# Antibody variants against a Microviridae nonstructural protein

The target was a nonstructural protein from unclassified Microviridae, or possibly one domain of it.

Target sequence: MQTKAVSVFDKKTGLYSDPFFVRHLGDALRQWDIVRKNPDTKYGKNPEDFDLFTVGVFDDESGELIKEKPQHIASGV

Starting antibody Fv, numbered sequentially along each chain: VH: QVQLQHSGGGLEQPGGSLRISCAASGFTFSSYDMSWVRQAPGKGLQWVSTIEGGGGKTHYADSVRGRFTVSRDTSKNMVYLQMNSLRVEDTALYYCVKIEFRNHFWGQGTLVTVSS VL: DIQMTQSPATLSVSPGETVTLSCRASQSVYEALAWYRHKAGQAPMILVSGASTRASGAPARFSGSGYGTEFTLTITSLQSEDFAVYYCLQIFDYQYTFGQGTKVEVK

A model of the two together, with the target as the first chain:
Amino acid sequence: MQTKAVSVFDKKTGLYSDPFFVRHLGDALRQWDIVRKNPDTKYGKNPEDFDLFTVGVFDDESGELIKEKPQHIASGV
Amino acid sequence: QVQLQHSGGGLEQPGGSLRISCAASGFTFSSYDMSWVRQAPGKGLQWVSTIEGGGGKTHYADSVRGRFTVSRDTSKNMVYLQMNSLRVEDTALYYCVKIEFRNHFWGQGTLVTVSS
Amino acid sequence: DIQMTQSPATLSVSPGETVTLSCRASQSVYEALAWYRHKAGQAPMILVSGASTRASGAPARFSGSGYGTEFTLTITSLQSEDFAVYYCLQIFDYQYTFGQGTKVEVK
Repeated sequence: MQTKAVSVFDKKTGLYSDPFFVRHLGDALRQWDIVRKNPDTKYGKNPEDFDLFTVGVFDDESGELIKEKPQHIASGV
Repeated sequence: QVQLQHSGGGLEQPGGSLRISCAASGFTFSSYDMSWVRQAPGKGLQWVSTIEGGGGKTHYADSVRGRFTVSRDTSKNMVYLQMNSLRVEDTALYYCVKIEFRNHFWGQGTLVTVSS
Repeated sequence: DIQMTQSPATLSVSPGETVTLSCRASQSVYEALAWYRHKAGQAPMILVSGASTRASGAPARFSGSGYGTEFTLTITSLQSEDFAVYYCLQIFDYQYTFGQGTKVEVK
């Protein structure tokens, strides 16, 4: 099984977060909508500072983490 | 540089079987989902099936589930669609498609005709 | 399955006009929405991905907007190659669904 590696890019620091893994990008979009709209999270406090990217794939049969060029999938605002 | 080259297609009778193929190049084939989309004469686009990258989990539209099987051969960079129990309504131009969130790449399609 | 409904079904317009096409999802697909132009005899061409990001190679006259269940594609200054059928596609889940299409034809 493969999962998609998704990371939050912080435009103020220029850094990507540790990735989290989803079966389908729709799951990442749903979770992102929750956190970017929650003012108690750092993402929800300043959502304009953050973008959501795919960064790779993880294969649970081989144990390989396959990197990919970051691809933007959602904005904070 | 992504290239999707179709092969197969042709005429079959109802109840028959046919396999169509798509050769992929220009990307890390094993890591990406591959899809089949069809267009029947005079109709719109219809998604048919997807095979996920890696483990090869498969997904099917209800209209083809149990009759069509999508598969891949990563050593040859090939995607296949095995079509069994063909029906006249399966007549269509079949496209091999690489669907990413930002980029979608289409082959030129292959025609499958099902008629008595 | 998530149903995608496009309107209008057919649009008759002159070259140079600006048009807006609509796509409605039966449930939220967030930003997971793409727009295609499909001209007869050619493979479909992606115009917009992620609801509002113009695809690489798509002409600048195409723009998308929307989120959740309501989406639009705007074409400014229609060119001759824009008389075609347009589809929206949701990729929120693996049961991908196209809208039924909007035909844009010359008046």

All structures and outcomes described here come from computation, not from measurements of binding.

## CDR-L3 and the heavy-chain loops

The first variant changed light-chain Phe92 to Pro. The phenylalanine had rested against target Gly26, with its backbone hydrogen-bonded to target His24. The mutation was predicted to diminish binding sharply, and no reliable pose emerged. Proline restricts the backbone and lacks an amide hydrogen, so it may have disrupted that bond while also removing the aromatic ring.

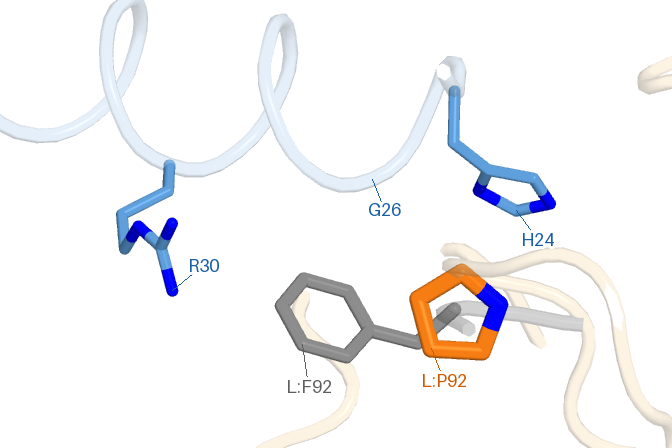
Light-chain Phe92 to Pro, overlaid on the earlier pose, with the old side chain gray, the new one orange and target His24, Gly26 and Arg30 blue. Only one of the repeated predictions is pictured each time, with dashes for its possible hydrogen bonds; the discussion ignores those that don't recur across predictions.

Heavy-chain Glu52 to Tyr replaced a CDR-H2 residue that formed a salt bridge with target Arg23. This was expected to hurt badly. The complex could not be modelled with confidence; a bulky, neutral ring may fit poorly where Arg23 and heavy-chain Lys57 bring positive charges together.

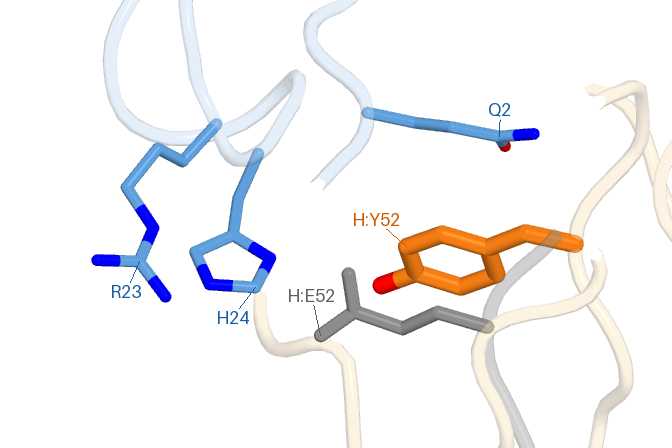
Heavy-chain Glu52 to Tyr, with target Gln2, Arg23 and His24.

The next variant combined heavy-chain Tyr32 to His with light-chain Gln95 to Pro. Tyr32 had packed against and hydrogen-bonded to target Glu68, whereas Gln95 had no steady target contact. The pair was predicted to boost binding and became the working design. His32 only grazed Glu68, Pro95 made no lasting contact, and the heavy-chain Glu52 salt bridge was lost. However, light-chain Tyr96 now packed against target His24 and hydrogen-bonded to it. Proline may have shaped CDR-L3 to present Tyr96, although neither mutation was tested alone.

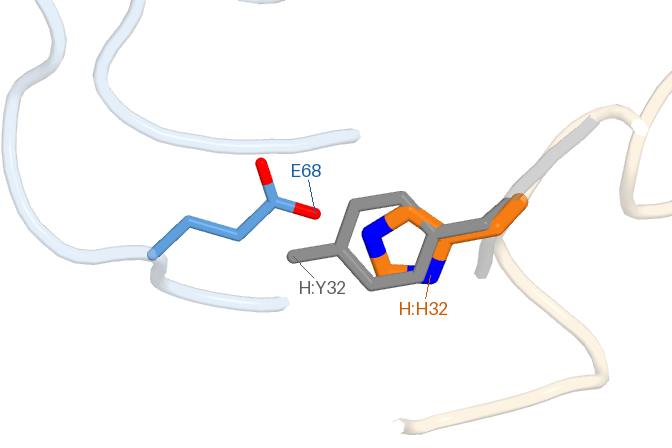
Heavy-chain Tyr32 to His, with target Glu68.

## The target helix and neighboring strands

Light-chain Tyr30, in CDR-L1, lay across Leu29, Arg30 and Asp33 of a target helix. Changing Tyr30 to Asn was predicted to be very harmful. No dependable pose was found, plausibly because a short amide cannot cover the helical surface as a ring does.

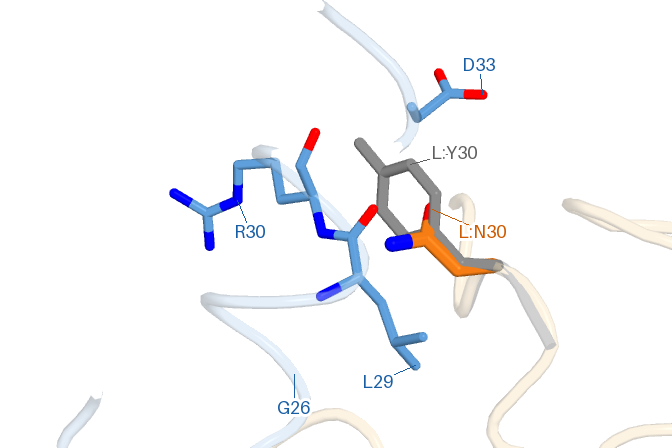
Light-chain Tyr30 to Asn, overlaid on the earlier pose, with target Gly26, Leu29, Arg30 and Asp33.

Heavy-chain Asn103 to Asp was paired with light-chain Ser52 to Thr. Asn103, in CDR-H3, had only brushed target Gln71, and Ser52, in CDR-L2, had no consistent contact. This variant was expected to help, and both mutations joined the working design. Asp103 hydrogen-bonded to Gln71, while Thr52 remained uninvolved. Heavy-chain Ser31 also settled against target Ile66, and heavy-chain Glu52 regained its salt bridge. A carboxylate is a good acceptor for a glutamine amide, making Asp103 a plausible contributor, though its effect was not isolated.

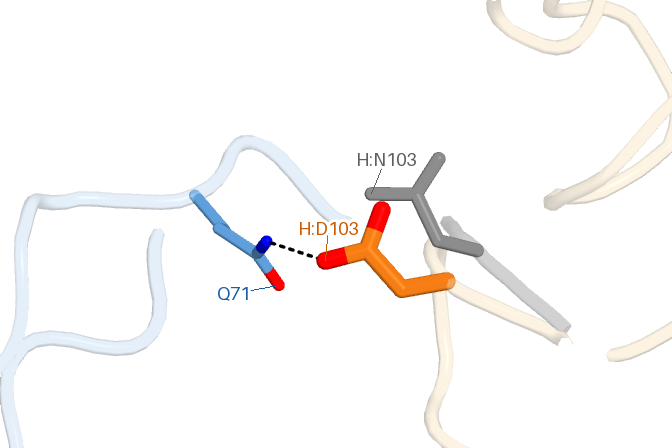
Heavy-chain Asn103 to Asp, with target Gln71.

Heavy-chain Asp33 to Gly altered a CDR-H1 residue that formed a salt bridge with target Lys4. A large loss of binding was predicted. The antibody adopted a different pose, in which Gly33 had no stable contact. Glycine removes the charge and loosens the backbone, and either effect could have unsettled the loop.

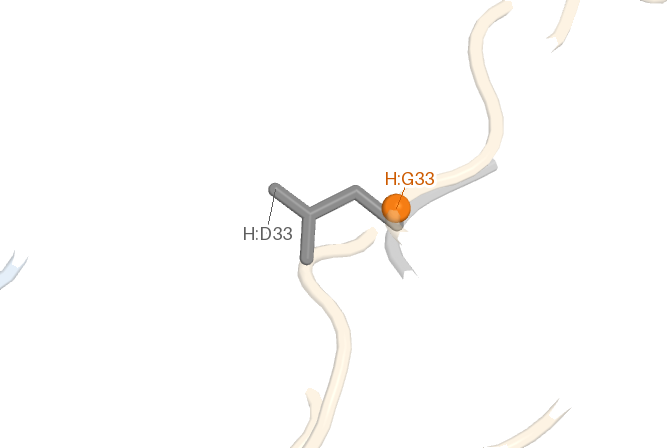
Heavy-chain Asp33 to Gly, with the old binder overlaid on the new pose and no target residue near enough to draw.

## CDR-H3 and adjoining loops

Two heavy-chain mutations followed, Ser31 to His and Phe101 to Leu. Ser31 had touched target Val57 and Ile66, and Phe101 had occupied a hydrophobic patch formed by target Leu25, Leu29 and Ile73. Together they were expected to hurt considerably. His31 kept only Ile66, Leu101 no longer reached Leu25, and the backbone of heavy-chain Gly54 lost a hydrogen bond to target Gln2. Leucine may have underfilled the patch, but histidine could also have crowded its site.

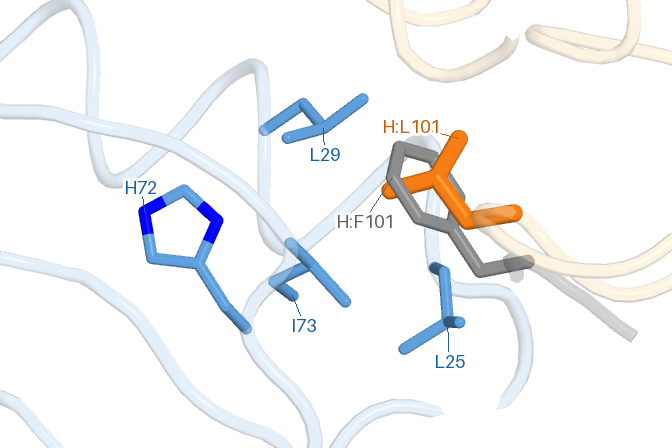
Heavy-chain Phe101 to Leu, with target Leu25, Leu29, His72 and Ile73.

Another variant took heavy-chain Phe101 to Tyr, at the same patch, and light-chain Tyr94 to Leu, where the ring had leaned on target His24. The combination was predicted to diminish binding greatly. Tyr101 hydrogen-bonded to the Ile73 backbone but lost Leu29, and Leu94 made no steady contact. Heavy-chain Asp33 and light-chain Glu31 lost their salt bridges to target Lys4 and Arg36, and light-chain Phe92 lost its bond to His24. Either the added hydroxyl or the missing ring might have shifted the interface.

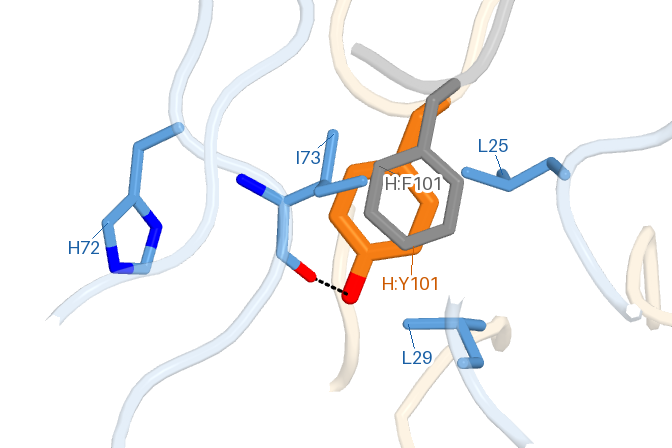
Heavy-chain Phe101 to Tyr, with target Leu25, Leu29, His72 and Ile73.

Heavy-chain Gly53 to Asn was tested with light-chain Tyr96 to Asn. Gly53 had scarcely reached target Gln2, while Tyr96 had both packed against and hydrogen-bonded to target His24. This pair was predicted to be strongly harmful. Asn53 packed against Gln2, but Asn96 lost hold of His24. The heavy-chain Ser31 contact with Ile66 and the Glu52 salt bridge also disappeared. Asparagine was probably too short to stand in for Tyr96, though a side chain at position 53 may have added strain.

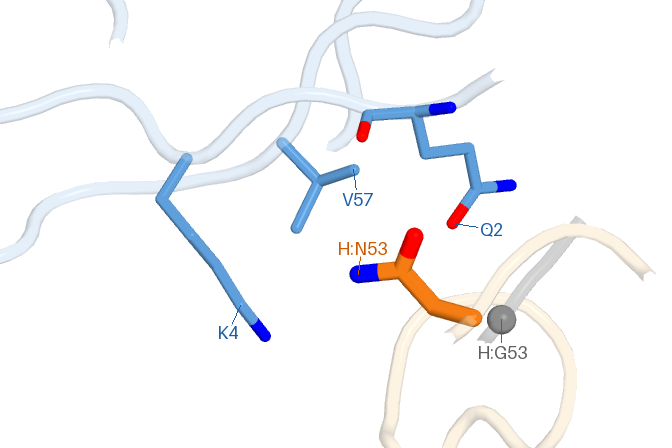
Heavy-chain Gly53 to Asn, with target Gln2, Lys4 and Val57.

Heavy-chain Gly54 to Pro was then combined with heavy-chain Phe101 to Tyr. Gly54 had supplied the backbone bond to target Gln2, and Phe101 had covered the hydrophobic patch. The variant was expected to hurt severely and gave no trustworthy pose. Proline may have distorted CDR-H2, and the hydroxyl may have suited the nonpolar patch poorly; their effects could not be separated.

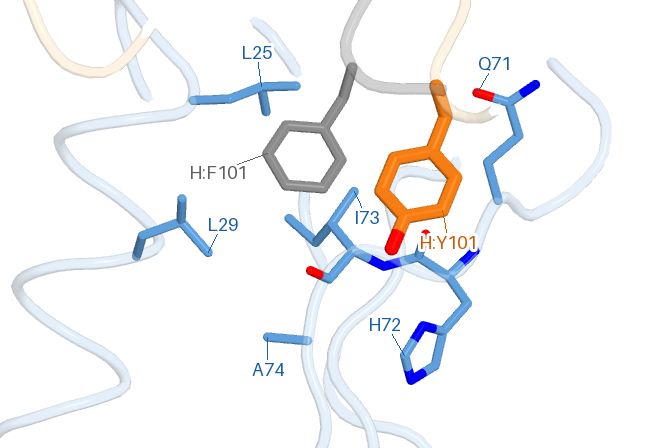
Heavy-chain Phe101 to Tyr, overlaid on the earlier pose, with target Leu25, Leu29 and Gln71 through Ala74.

## CDR-L1 and the heavy-chain contacts

Light-chain Tyr30 to Thr revisited the ring lying over target Leu29, Arg30 and Asp33. Predicted binding fell steeply, and the antibody could not be placed reliably. Like asparagine, threonine probably offered too little surface to span the helix.

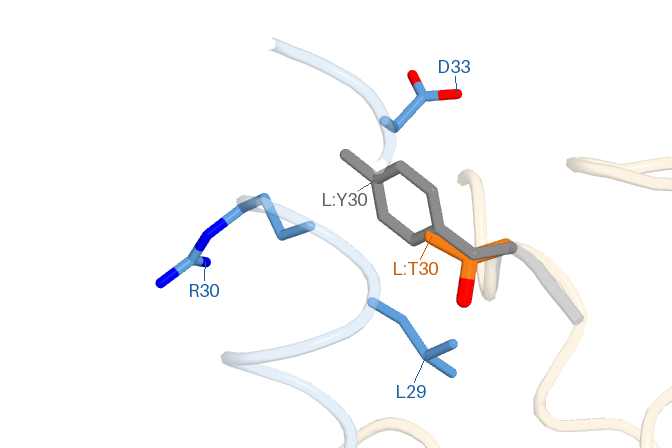
Light-chain Tyr30 to Thr, overlaid on the earlier pose, with target Leu29, Arg30 and Asp33.

The heavy chain next received Asp33 to Gln and Gly55 to Pro. Asp33 had paired with target Lys4, and Gly55 had made glancing contact with target Met1 and Glu61. The mutations were predicted to be highly harmful, leaving the pose unresolved. Loss of the negative charge, stiffening of the glycine-rich CDR-H2 loop, or both could have been responsible.

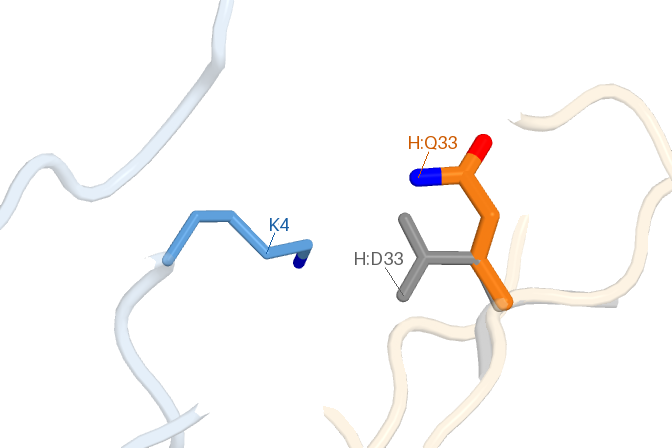
Heavy-chain Asp33 to Gln, overlaid on the earlier pose, with target Lys4.

Heavy-chain Arg102 packed against target Gln71 and hydrogen-bonded to target His72, including its backbone. Mutating Arg102 to Tyr was expected to hurt substantially. No convincing complex resulted, perhaps because the long, rigid ring could not position a donor along this strand.

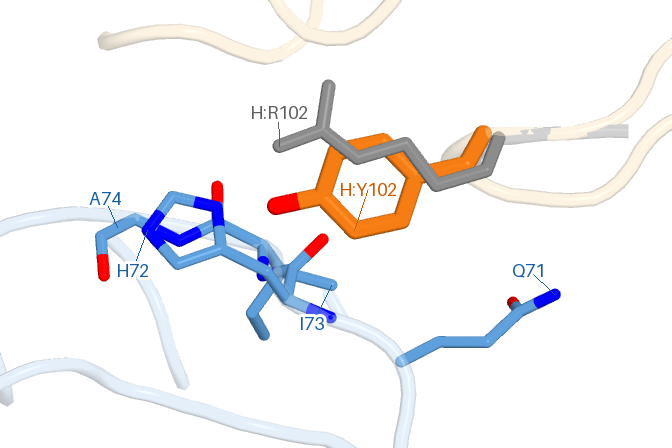
Heavy-chain Arg102 to Tyr, overlaid on the earlier pose, with target Gln71 through Ala74.

Heavy-chain Arg102 to Leu and light-chain Tyr30 to Phe together altered the contacts with the target's Gln71–His72 strand and its helix. This was predicted to diminish binding markedly, and the pose was uncertain. A leucine side chain cannot form hydrogen bonds, which might suffice as an explanation, so the value of the Tyr30 hydroxyl remained unknown.

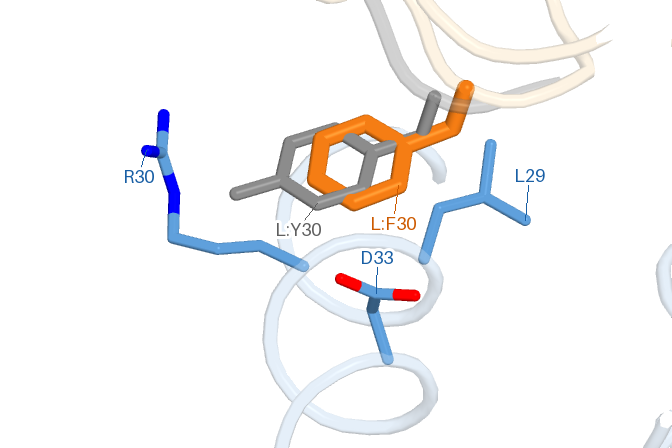
Light-chain Tyr30 to Phe, with target Leu29, Arg30 and Asp33.

## The charged contacts and CDR-L3

Heavy-chain Asp33 to Glu was paired with light-chain Phe92 to Pro. The original residues had engaged target Lys4 and target His24 and Gly26, respectively. The variant was expected to hurt greatly, and no credible pose was obtained. Pro92 had done much the same alone, so the result said little about Glu33.

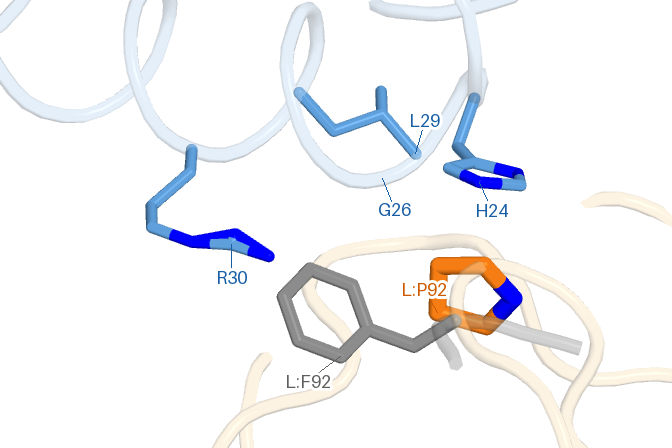
Light-chain Phe92 to Pro, with target His24, Gly26, Leu29 and Arg30.

Heavy-chain Arg102 to His came with light-chain Glu31 to Ala. Arg102 had engaged target Gln71 and His72, and Glu31 had formed a salt bridge with target Arg36. The pair was predicted to be harmless but offered no clear gain, so it was not carried forward. His102 kept a hydrogen bond to the His72 backbone, Ala31 just reached target Ile73, and light-chain Phe92 gained packing against target Arg30. A compact donor apparently could serve at position 102, and the Arg36 salt bridge seemed dispensable in this combination.

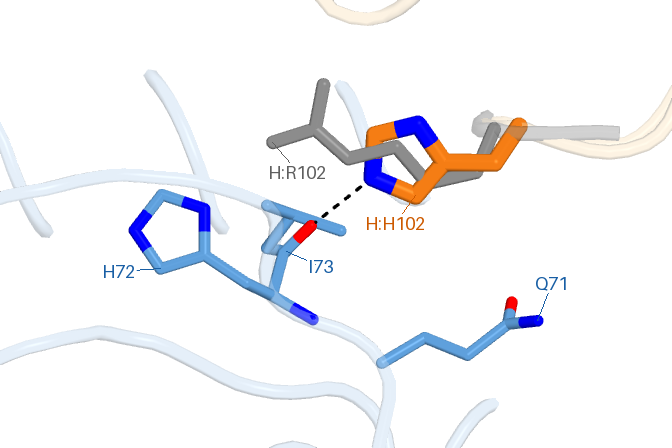
Heavy-chain Arg102 to His, with target Gln71, His72 and Ile73.

Heavy-chain Asp33 to Glu, made alone, lengthened the acidic side chain that had paired with target Lys4. It was predicted to be helpful and entered the working design. Yet Glu33 had no persistent target contact, and heavy-chain Gly54 lost its backbone bond to target Gln2. The contacts did not explain the gain, but they suggested that the Lys4 salt bridge itself was not required.

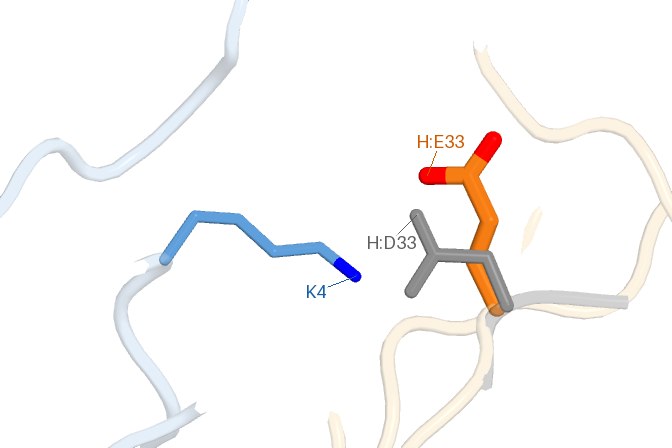
Heavy-chain Asp33 to Glu, with target Lys4.

Heavy-chain Glu52 to Leu and Gly53 to Asp changed adjacent CDR-H2 residues, which had formed the salt bridge with target Arg23 and lightly touched target Gln2, respectively. They were predicted to diminish binding severely. The antibody moved to another pose, with Leu52 against target Glu48 and Asp53 making no steady contact. Moving the acid along the loop apparently did not substitute for Glu52, although losing the glycine may also have mattered.

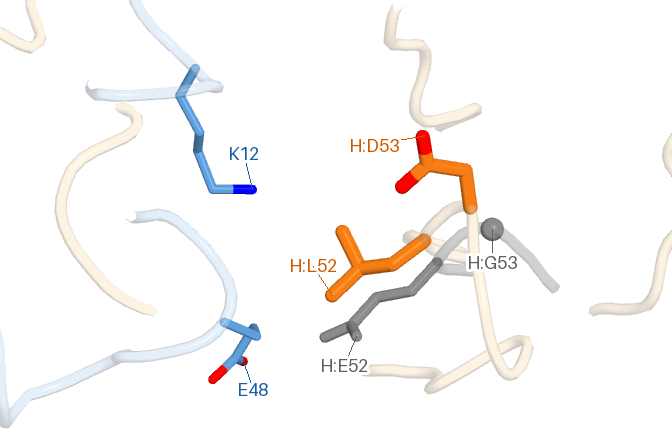
Heavy-chain Glu52 to Leu and Gly53 to Asp, with the old binder overlaid on the new pose and target Lys12 and Glu48 drawn.

## The interface as a whole

The best design carried heavy-chain Tyr32 to His, Asp33 to Glu and Asn103 to Asp, with light-chain Ser52 to Thr and Gln95 to Pro. It was predicted to bind far better than the starting antibody, with moderate confidence in the modelled interface.

Final sequence: VH: QVQLQHSGGGLEQPGGSLRISCAASGFTFSSHEMSWVRQAPGKGLQWVSTIEGGGGKTHYADSVRGRFTVSRDTSKNMVYLQMNSLRVEDTALYYCVKIEFRDHFWGQGTLVTVSS VL: DIQMTQSPATLSVSPGETVTLSCRASQSVYEALAWYRHKAGQAPMILVSGATTRASGAPARFSGSGYGTEFTLTITSLQSEDFAVYYCLQIFDYPYTFGQGTKVEVK

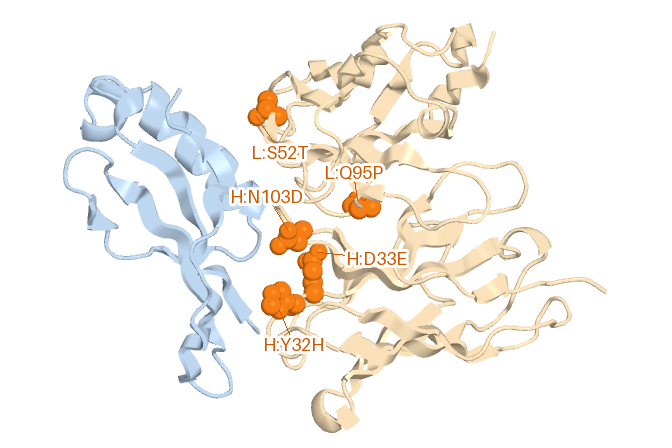
The final complex, with the target pale blue, the antibody pale orange and side chains that differ from the start shown as orange spheres.

The predictions favored aromatic coverage of the target helix and the loop before it. Light-chain Tyr30 spanned Leu29, Arg30 and Asp33, while light-chain Phe92, Tyr94 and Tyr96 gathered around His24 and Gly26. Heavy-chain Phe101 covered Leu25, Leu29 and Ile73, though its replacements were tested only alongside other mutations. Light-chain framework Tyr67, never varied, hydrogen-bonded to target Asp33 and Arg36.

Around this core, the models favored polar partners: arginine or possibly histidine at heavy-chain 102 for target His72, aspartate at heavy-chain 103 for Gln71, and glutamate at heavy-chain 52 for Arg23. Heavy-chain 33 did best as glutamate, even without a salt bridge, and a small serine at heavy-chain 31 fitted against target Val57 and Ile66.

The predictions argued against small polar residues at light-chain 30, proline at light-chain 92, glycine at heavy-chain 33, and tyrosine at heavy-chain 52 or 102. Every variant that replaced a CDR-H2 glycine at heavy-chain 53 to 55 also fared poorly, always with a second mutation present, so keeping those glycines was the safer choice.